Shaping a nanobody against an acyl carrier protein

How can a binder cover greasy side chains while also satisfying the polar groups beside them? That is the problem posed by this site on an acyl carrier protein from Nocardioides, where phenylalanines lie near a histidine and a serine. All structures and binding effects here are computed estimates, and none has been tested by experiment.

Target sequence: MTENGRERIERILVQEWSELLPEATVEPSSNIFALGAHSLMIGRIASRCRARHGIDLEFAAFFELPVIRDLARSAAERAAAS

Starting nanobody: QVQLVESGGGLVQPRGSLRLSCAASGFLANLIFASWYRQAPGKEREMVSTILISKGIANYSDSVKGRFTISRDNAKNTVYLHMNSLKPEDTAVYYCNAERDNYSPWGQGTQVTVSS

A model of the two together, with the target as the first chain:
Amino acid sequence: MTENGRERIERILVQEWSELLPEATVEPSSNIFALGAHSLMIGRIASRCRARHGIDLEFAAFFELPVIRDLARSAAERAAAS
Amino acid sequence: QVQLVESGGGLVQPRGSLRLSCAASGFLANLIFASWYRQAPGKEREMVSTILISKGIANYSDSVKGRFTISRDNAKNTVYLHMNSLKPEDTAVYYCNAERDNYSPWGQGTQVTVSS
């Protein structure tokens, strides 16, 4: 794992959530459920991360780590370990 | 379609406890996740807690973490919010929201008032 990997995934998640929630202010500290995320949005974010960026995110992980920065850190650690 | 009815609100003293219930009209197992939100007068509705129904994985806002617990009972088709160590700033109308395939109906809310 590198800080660049974590920072990259964090930036991607903020970008992708901002596209789905254009009226919200999305930041690395944001909790997606506080922003009003629903299951179809979560599914779309996971799909886009895989297709556009090569990032694999489990659906349940969004519930375990609802804060974008925390999810990004976990995802970066998993990618480095594989 | 799912209908939700909240209950269990009331007037309580600081450091007291309450249990809120959210009864679903359909099978709880058909939902993807459920949430509790609250809205105090003059403030925006804010997230309190969310639970993934299939796995029971819960999360909480920072303001309630360690004091509140969300749970579900599929046999009773009910989601609960166990509130402990209540503070005056917890005073609000509490709403249950359940999510299924981008459809997220709201209940009518239940008032929780924590005396100062």

Residues are numbered sequentially along each chain, without an antibody numbering scheme. Mutations are always in the binder, and each design is compared with the reference, the best design so far.

1. With F33L, L52I and D101N, predicted affinity falls sharply. In the reference, binder Phe33 in CDR1 rests against target Phe33, His38, Ser39 and Phe63, while Leu52 in CDR2 covers target Ala60 and Phe63. Asp101 in CDR3 only grazes the target. The variant has no reliable pose, so keeping these positions hydrophobic is apparently not enough.

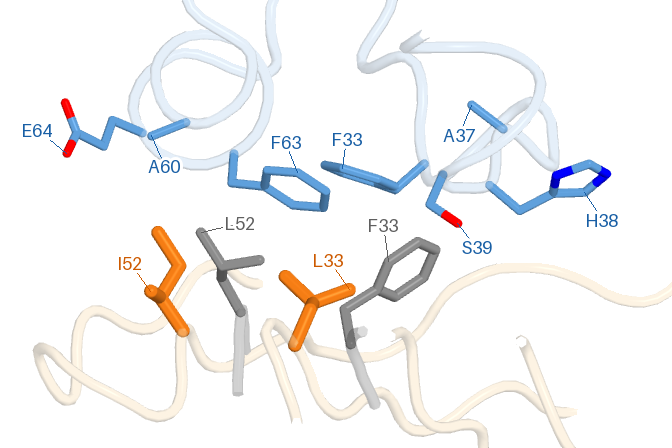
F33L and L52I near target Phe33, His38 and Phe63, with old side chains gray, new ones orange and target residues blue. In every panel, a dashed line is a polar contact in that particular model; the text counts only contacts that most of the models share.

2. F33M with L52R is a large predicted loss for binding. Methionine is flexible and nonpolar, but arginine brings a charge to where leucine covered target Ala60 and Phe63. That is a plausible cost, although no dependable complex emerges to show it.

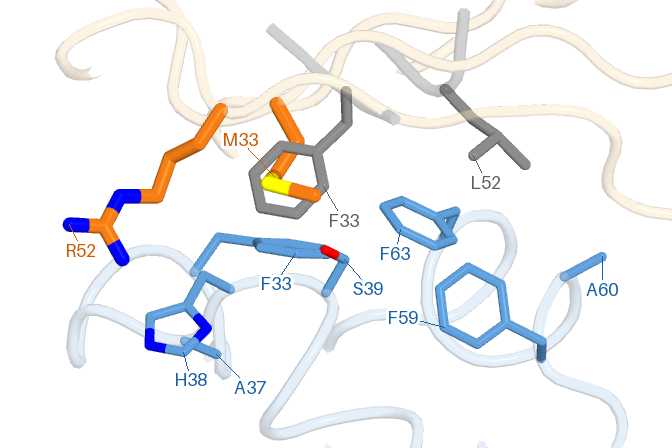
F33M and L52R beside target Phe33, Ala60 and Phe63.

3. The T50K, L52D, N102Q form is expected to grip the target far less tightly. Thr50 in CDR2 ordinarily touches target Phe33 and Phe63, and Asn102 in CDR3 hydrogen-bonds to target His38. The binder's placement becomes uncertain, perhaps because aromatic rings offer the new charges little compensation for lost water.

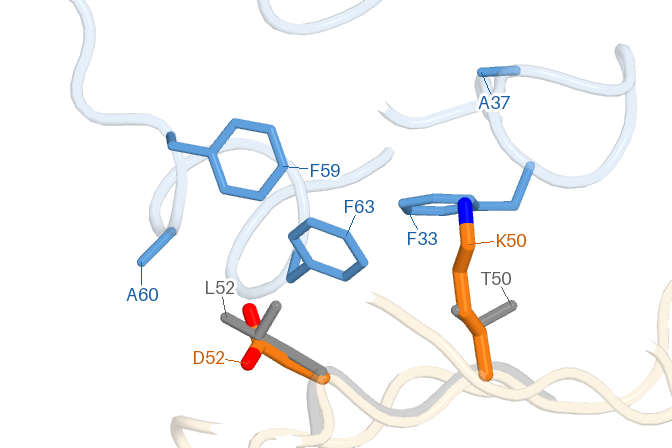
L52D and T50K laid onto the reference pose, near target Phe33, Ala60 and Phe63.

4. With F33E, T50L and N102V, the modelled complex seems much more loosely bound and has no settled pose. Glutamate replaces a ring with a carboxylate amid the target's phenylalanines, leucine enlarges position 50, and valine cannot keep the side-chain hydrogen bond to target His38. Any of these could contribute.

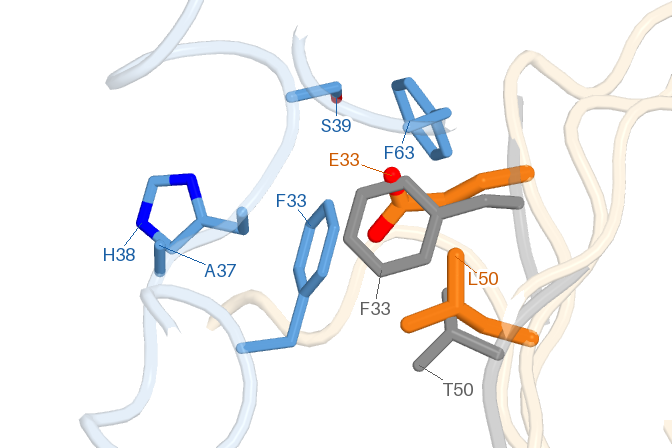
F33E and T50L with target Phe33, His38 and Phe63.

5. The F33Y, T50Y, N102Y variant is modelled as a far weaker binder, again without a trustworthy pose. Aromatic partners might seem suited to target Phe33 and Phe63, but each tyrosine needs extra room and a partner for its hydroxyl. Crowding is one possible explanation.

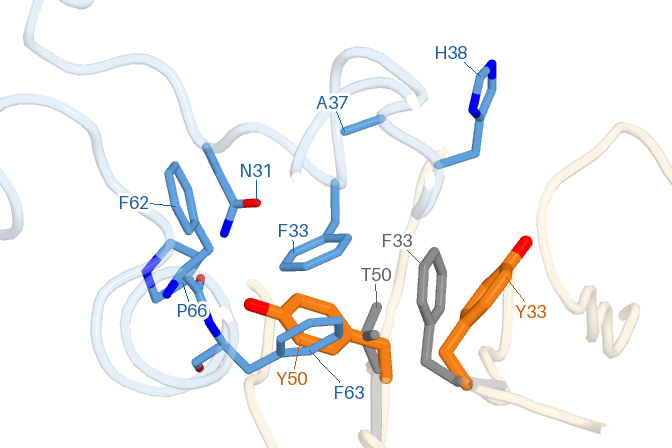
F33Y and T50Y laid onto the reference pose, near target Phe33, His38 and Phe63.

6. After F33M, E99A and N102M, predicted affinity improves, and this design becomes the reference. Met33 keeps the phenylalanine's partners, which points to L52R as the likelier problem in design 2. In CDR3, Ala99 trades glutamate's contacts with target His38 and Ser39 for a backbone-to-backbone hydrogen bond with Ser39. Met102 makes no steady contact, but the backbone of binder Arg100 now bonds to target His38. Removing a partly buried charge may help, though no mutation is isolated.

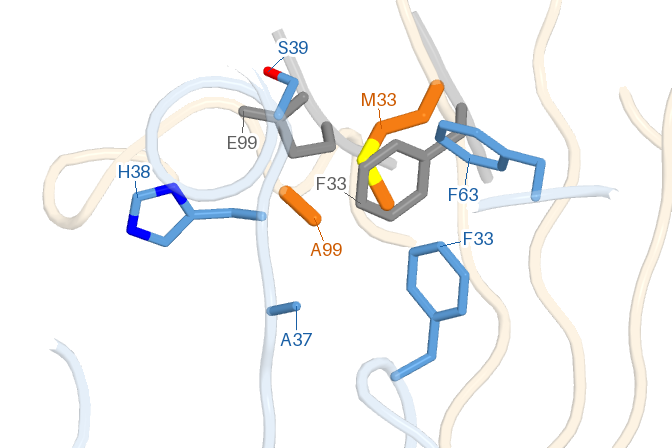
F33M and E99A beside target Phe33, His38, Ser39 and Phe63.

7. K55R with A99N is a predicted gain for binding, and both are carried forward. Arg55 in CDR2 merely brushes target Ala60, as lysine did. Asn99 keeps the backbone bond to target Ser39 and adds packing against His38. This makes the neutral amide the likelier contributor, by inference only.

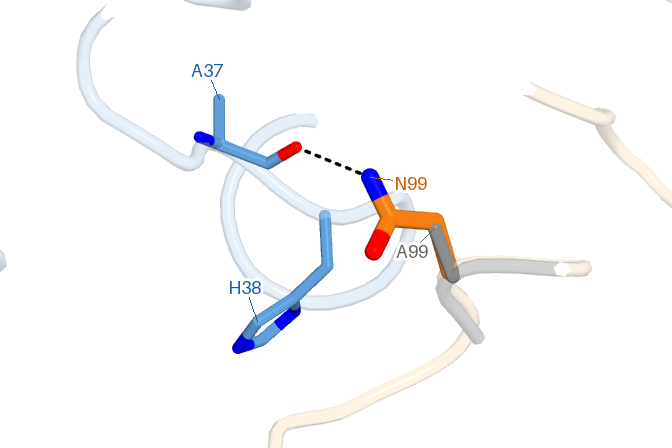
A99N beside target Ala37 and His38.

8. The M33Y, L52N, D101T form is predicted to hold the target much less tightly. Reference Leu52 lies against target Phe59, Ala60 and Phe63, a nonpolar surface poorly suited to asparagine. Tyr33 also adds bulk and polarity, while Thr101 replaces a residue with little contact. Without a reliable pose, their effects cannot be separated.

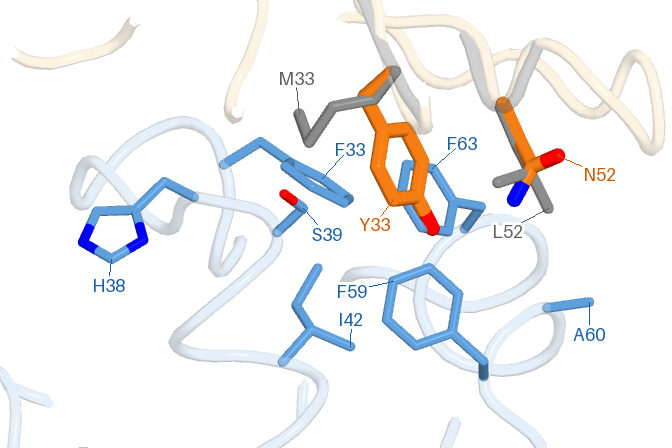
M33Y and L52N laid onto the reference pose, near target Phe33, Phe59 and Phe63.

9. With M33F, D101G and M102D, the modelled complex seems about as tightly bound, so the reference stays. Phe33 takes over methionine's contacts, the Gly101 backbone bonds to target His38 and Ser39, and Asp102 leans on His38. Binder Tyr37 gains a hydrogen bond to the backbone of target Phe33, and Asn99 rearranges its bonding to Ser39. However, binder Arg100 loses its bonds to target His38 and Leu40, so gains and losses may cancel.

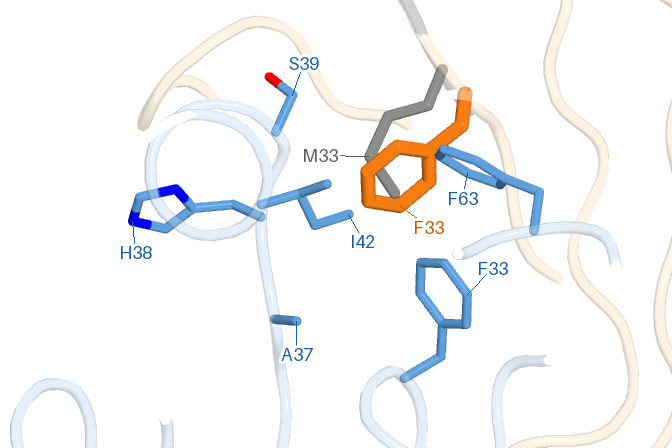
M33F among target Phe33, His38, Ser39 and Phe63.

10. The M33Y, M102G variant is a much weaker binder in the model. Tyr33 keeps the existing packing and even hydrogen-bonds to the backbone of target Ala37. Meanwhile Gly102 only skims target Leu40, and binder Asn99 and Arg100 lose their contacts with His38, although new bonds form to Ser39. Loosening around the histidine may be the cost, and an added hydrogen bond evidently guarantees nothing.

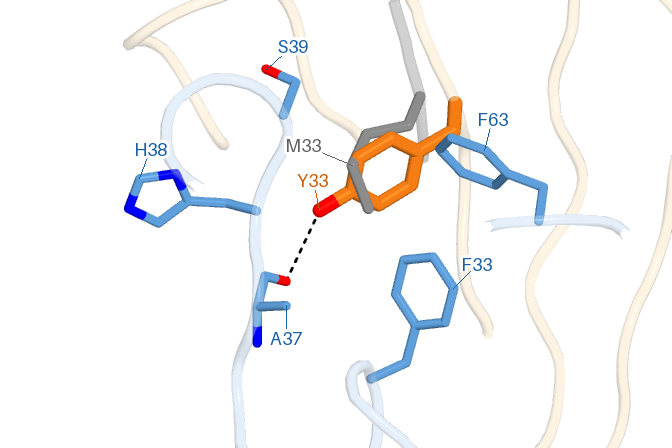
M33Y near target Phe33, Ala37, His38 and Phe63.

11. Under T50F, L52I and D101N, computed affinity drops steeply and no convincing pose remains. Phenylalanine may be too large for threonine's place against target Phe33 and Phe63. Isoleucine branches closer to the backbone than leucine and may fit differently over target Ala60. L52I and D101N also appear in design 1, so either could be responsible.

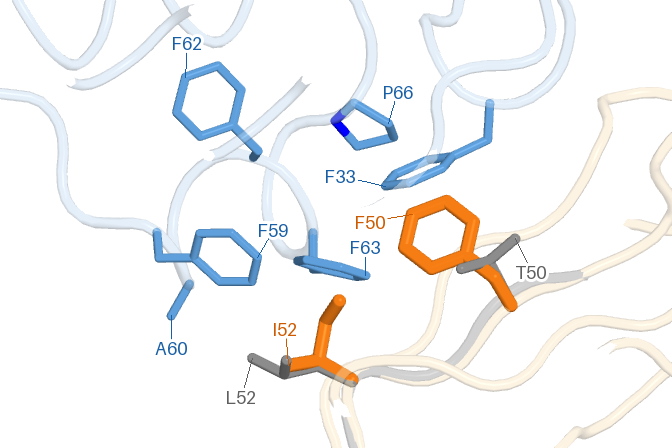
L52I and T50F laid onto the reference pose, near target Phe33, Ala60 and Phe63.

12. Combining I57W, N99K and R100F is a large predicted loss. Tryptophan greatly enlarges the CDR2 residue touching target Phe63 and Glu64, and lysine puts a charge beside target His38. Reference Arg100 bonds to target His38, Ser39 and Leu40 through its backbone, so phenylalanine might disturb those bonds by reshaping the loop. The pose is too uncertain to tell.

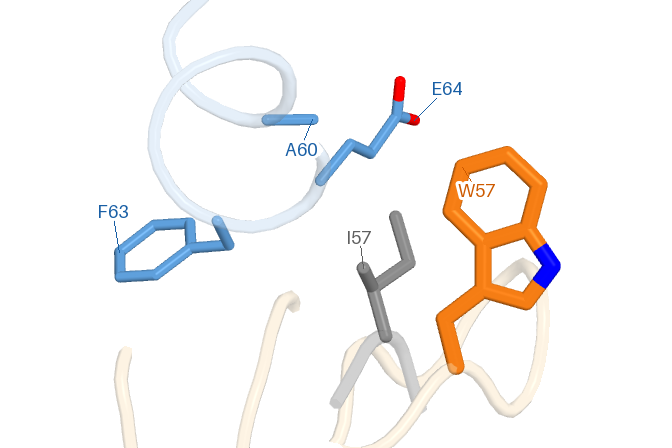
I57W beside target Ala60, Phe63 and Glu64.

13. The L31F, M33F, M102L form is expected to grip more tightly and becomes the reference. Leu102 packs against target His38 and Leu40, where methionine only grazed His38. Binder Asn99 and Asp101 form new hydrogen bonds to target Ser39, while Asn99 gives up its backbone-to-backbone bond, Arg100 its bond to His38, and Leu52 its contact with Phe59. Phe33 keeps methionine's partners, and position 31 in CDR1 still has no steady contact. Leucine's nonpolar cover is an attractive explanation, but the mutations share the credit.

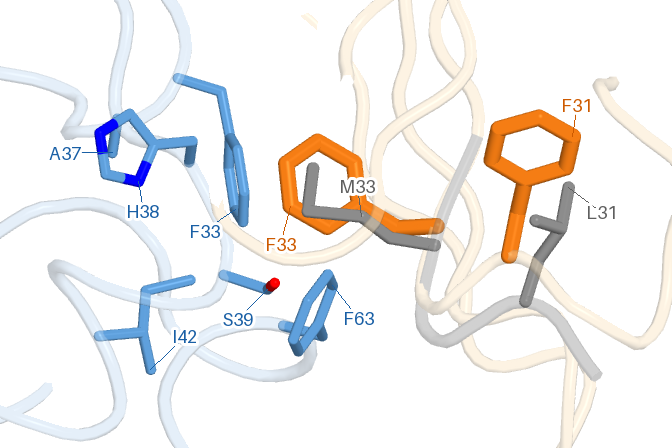
M33F and L31F, with target Phe33, His38, Ser39 and Phe63.

14. With F33P and D101R, the complex is predicted to be far looser, with no dependable pose. Proline constrains the backbone and cannot fill the ring's space between target His38 and Phe63. Arginine reverses the charge at a position that now hydrogen-bonds to target Ser39.

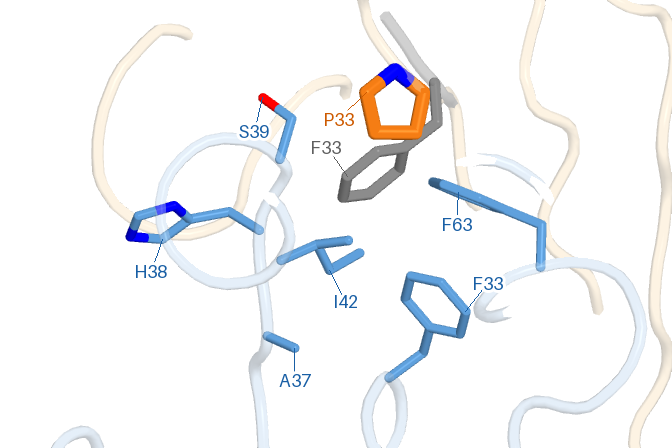
F33P near target Phe33, His38, Ser39 and Phe63.

15. The F33Y, L52E variant is modelled as a much poorer binder and lacks a credible pose. Tyrosine adds a hydroxyl to the central aromatic contact, and glutamate sets a charge against target Ala60 and Phe63. Both plausibly make this surface costlier to bury.

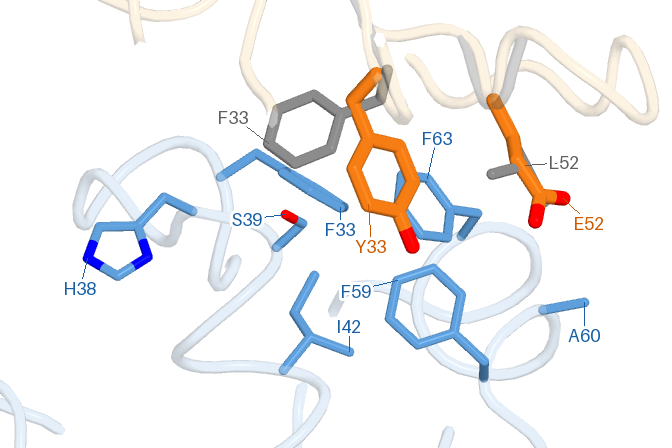
F33Y and L52E laid onto the reference pose, near target Phe33, Ala60 and Phe63.

16. Following F33V, N99A and L102F, predicted affinity worsens greatly. The binder shifts: Val33 touches only target Phe59 and Phe63, Ala99 leaves His38 and Ser39 for Phe59, and Phe102 moves to Gly43. Binder Thr50 loses target Phe33 and Met47 loses Ala34, despite new contacts from Ile32 and Tyr37. Alanine is tolerated in design 6, so the small valine or bulky phenylalanine seems the likelier cause.

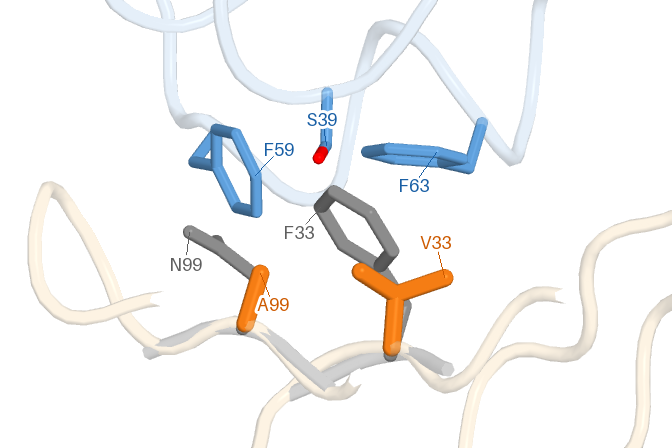
F33V and N99A near target Ser39, Phe59 and Phe63, with the old binder laid onto the new pose.

17. F33L, T50D and L52Q together are a large predicted loss, leaving the pose unresolved. All the original side chains touch target Phe63. Replacing them with a smaller hydrophobe, a carboxylate and an amide probably leaves that ring poorly covered.

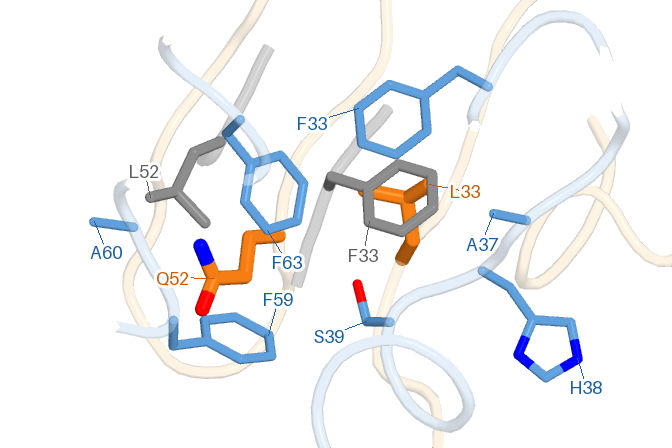
F33L and L52Q near target Phe33, Ala60 and Phe63.

Design 13 is the best overall, with a confidently modelled interface and far better predicted binding than the start. Its net mutations are L31F, K55R, E99N and N102L.

Final nanobody: QVQLVESGGGLVQPRGSLRLSCAASGFLANFIFASWYRQAPGKEREMVSTILISRGIANYSDSVKGRFTISRDNAKNTVYLHMNSLKPEDTAVYYCNANRDLYSPWGQGTQVTVSS

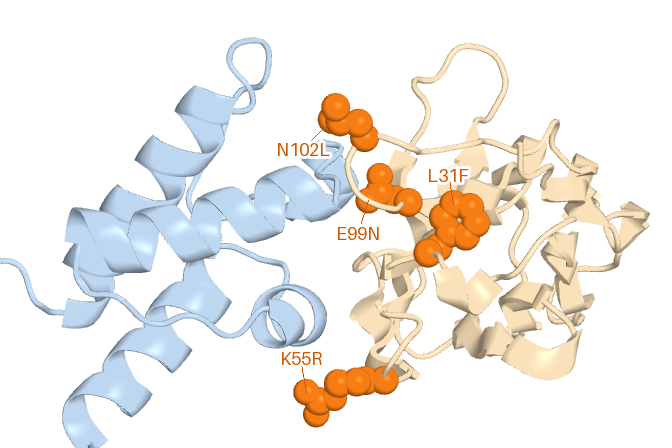
The final complex, with the target pale blue, the binder pale orange and side chains that differ from the start as orange spheres.

The predictions favor a binder that covers target Phe33 and Phe63 with closely fitting, uncharged side chains: phenylalanine or methionine at 33, a small threonine at 50, leucine at 52 and isoleucine at 57. Binder Ile32 and Met47 extend the packing, while Tyr37 and Asn59 hydrogen-bond to the target backbone. At target His38, Ser39 and Leu40, they favor a neutral amide at 99, hydrogen bonding from Asp101, and leucine at 102. Positions 31 and 55 have little direct role.

They disfavor charged or bulky residues at 50, replacing Leu52, and tyrosine, glutamate, proline, valine or leucine at 33. These mutations always come with others, so each warning is an inference from combined changes.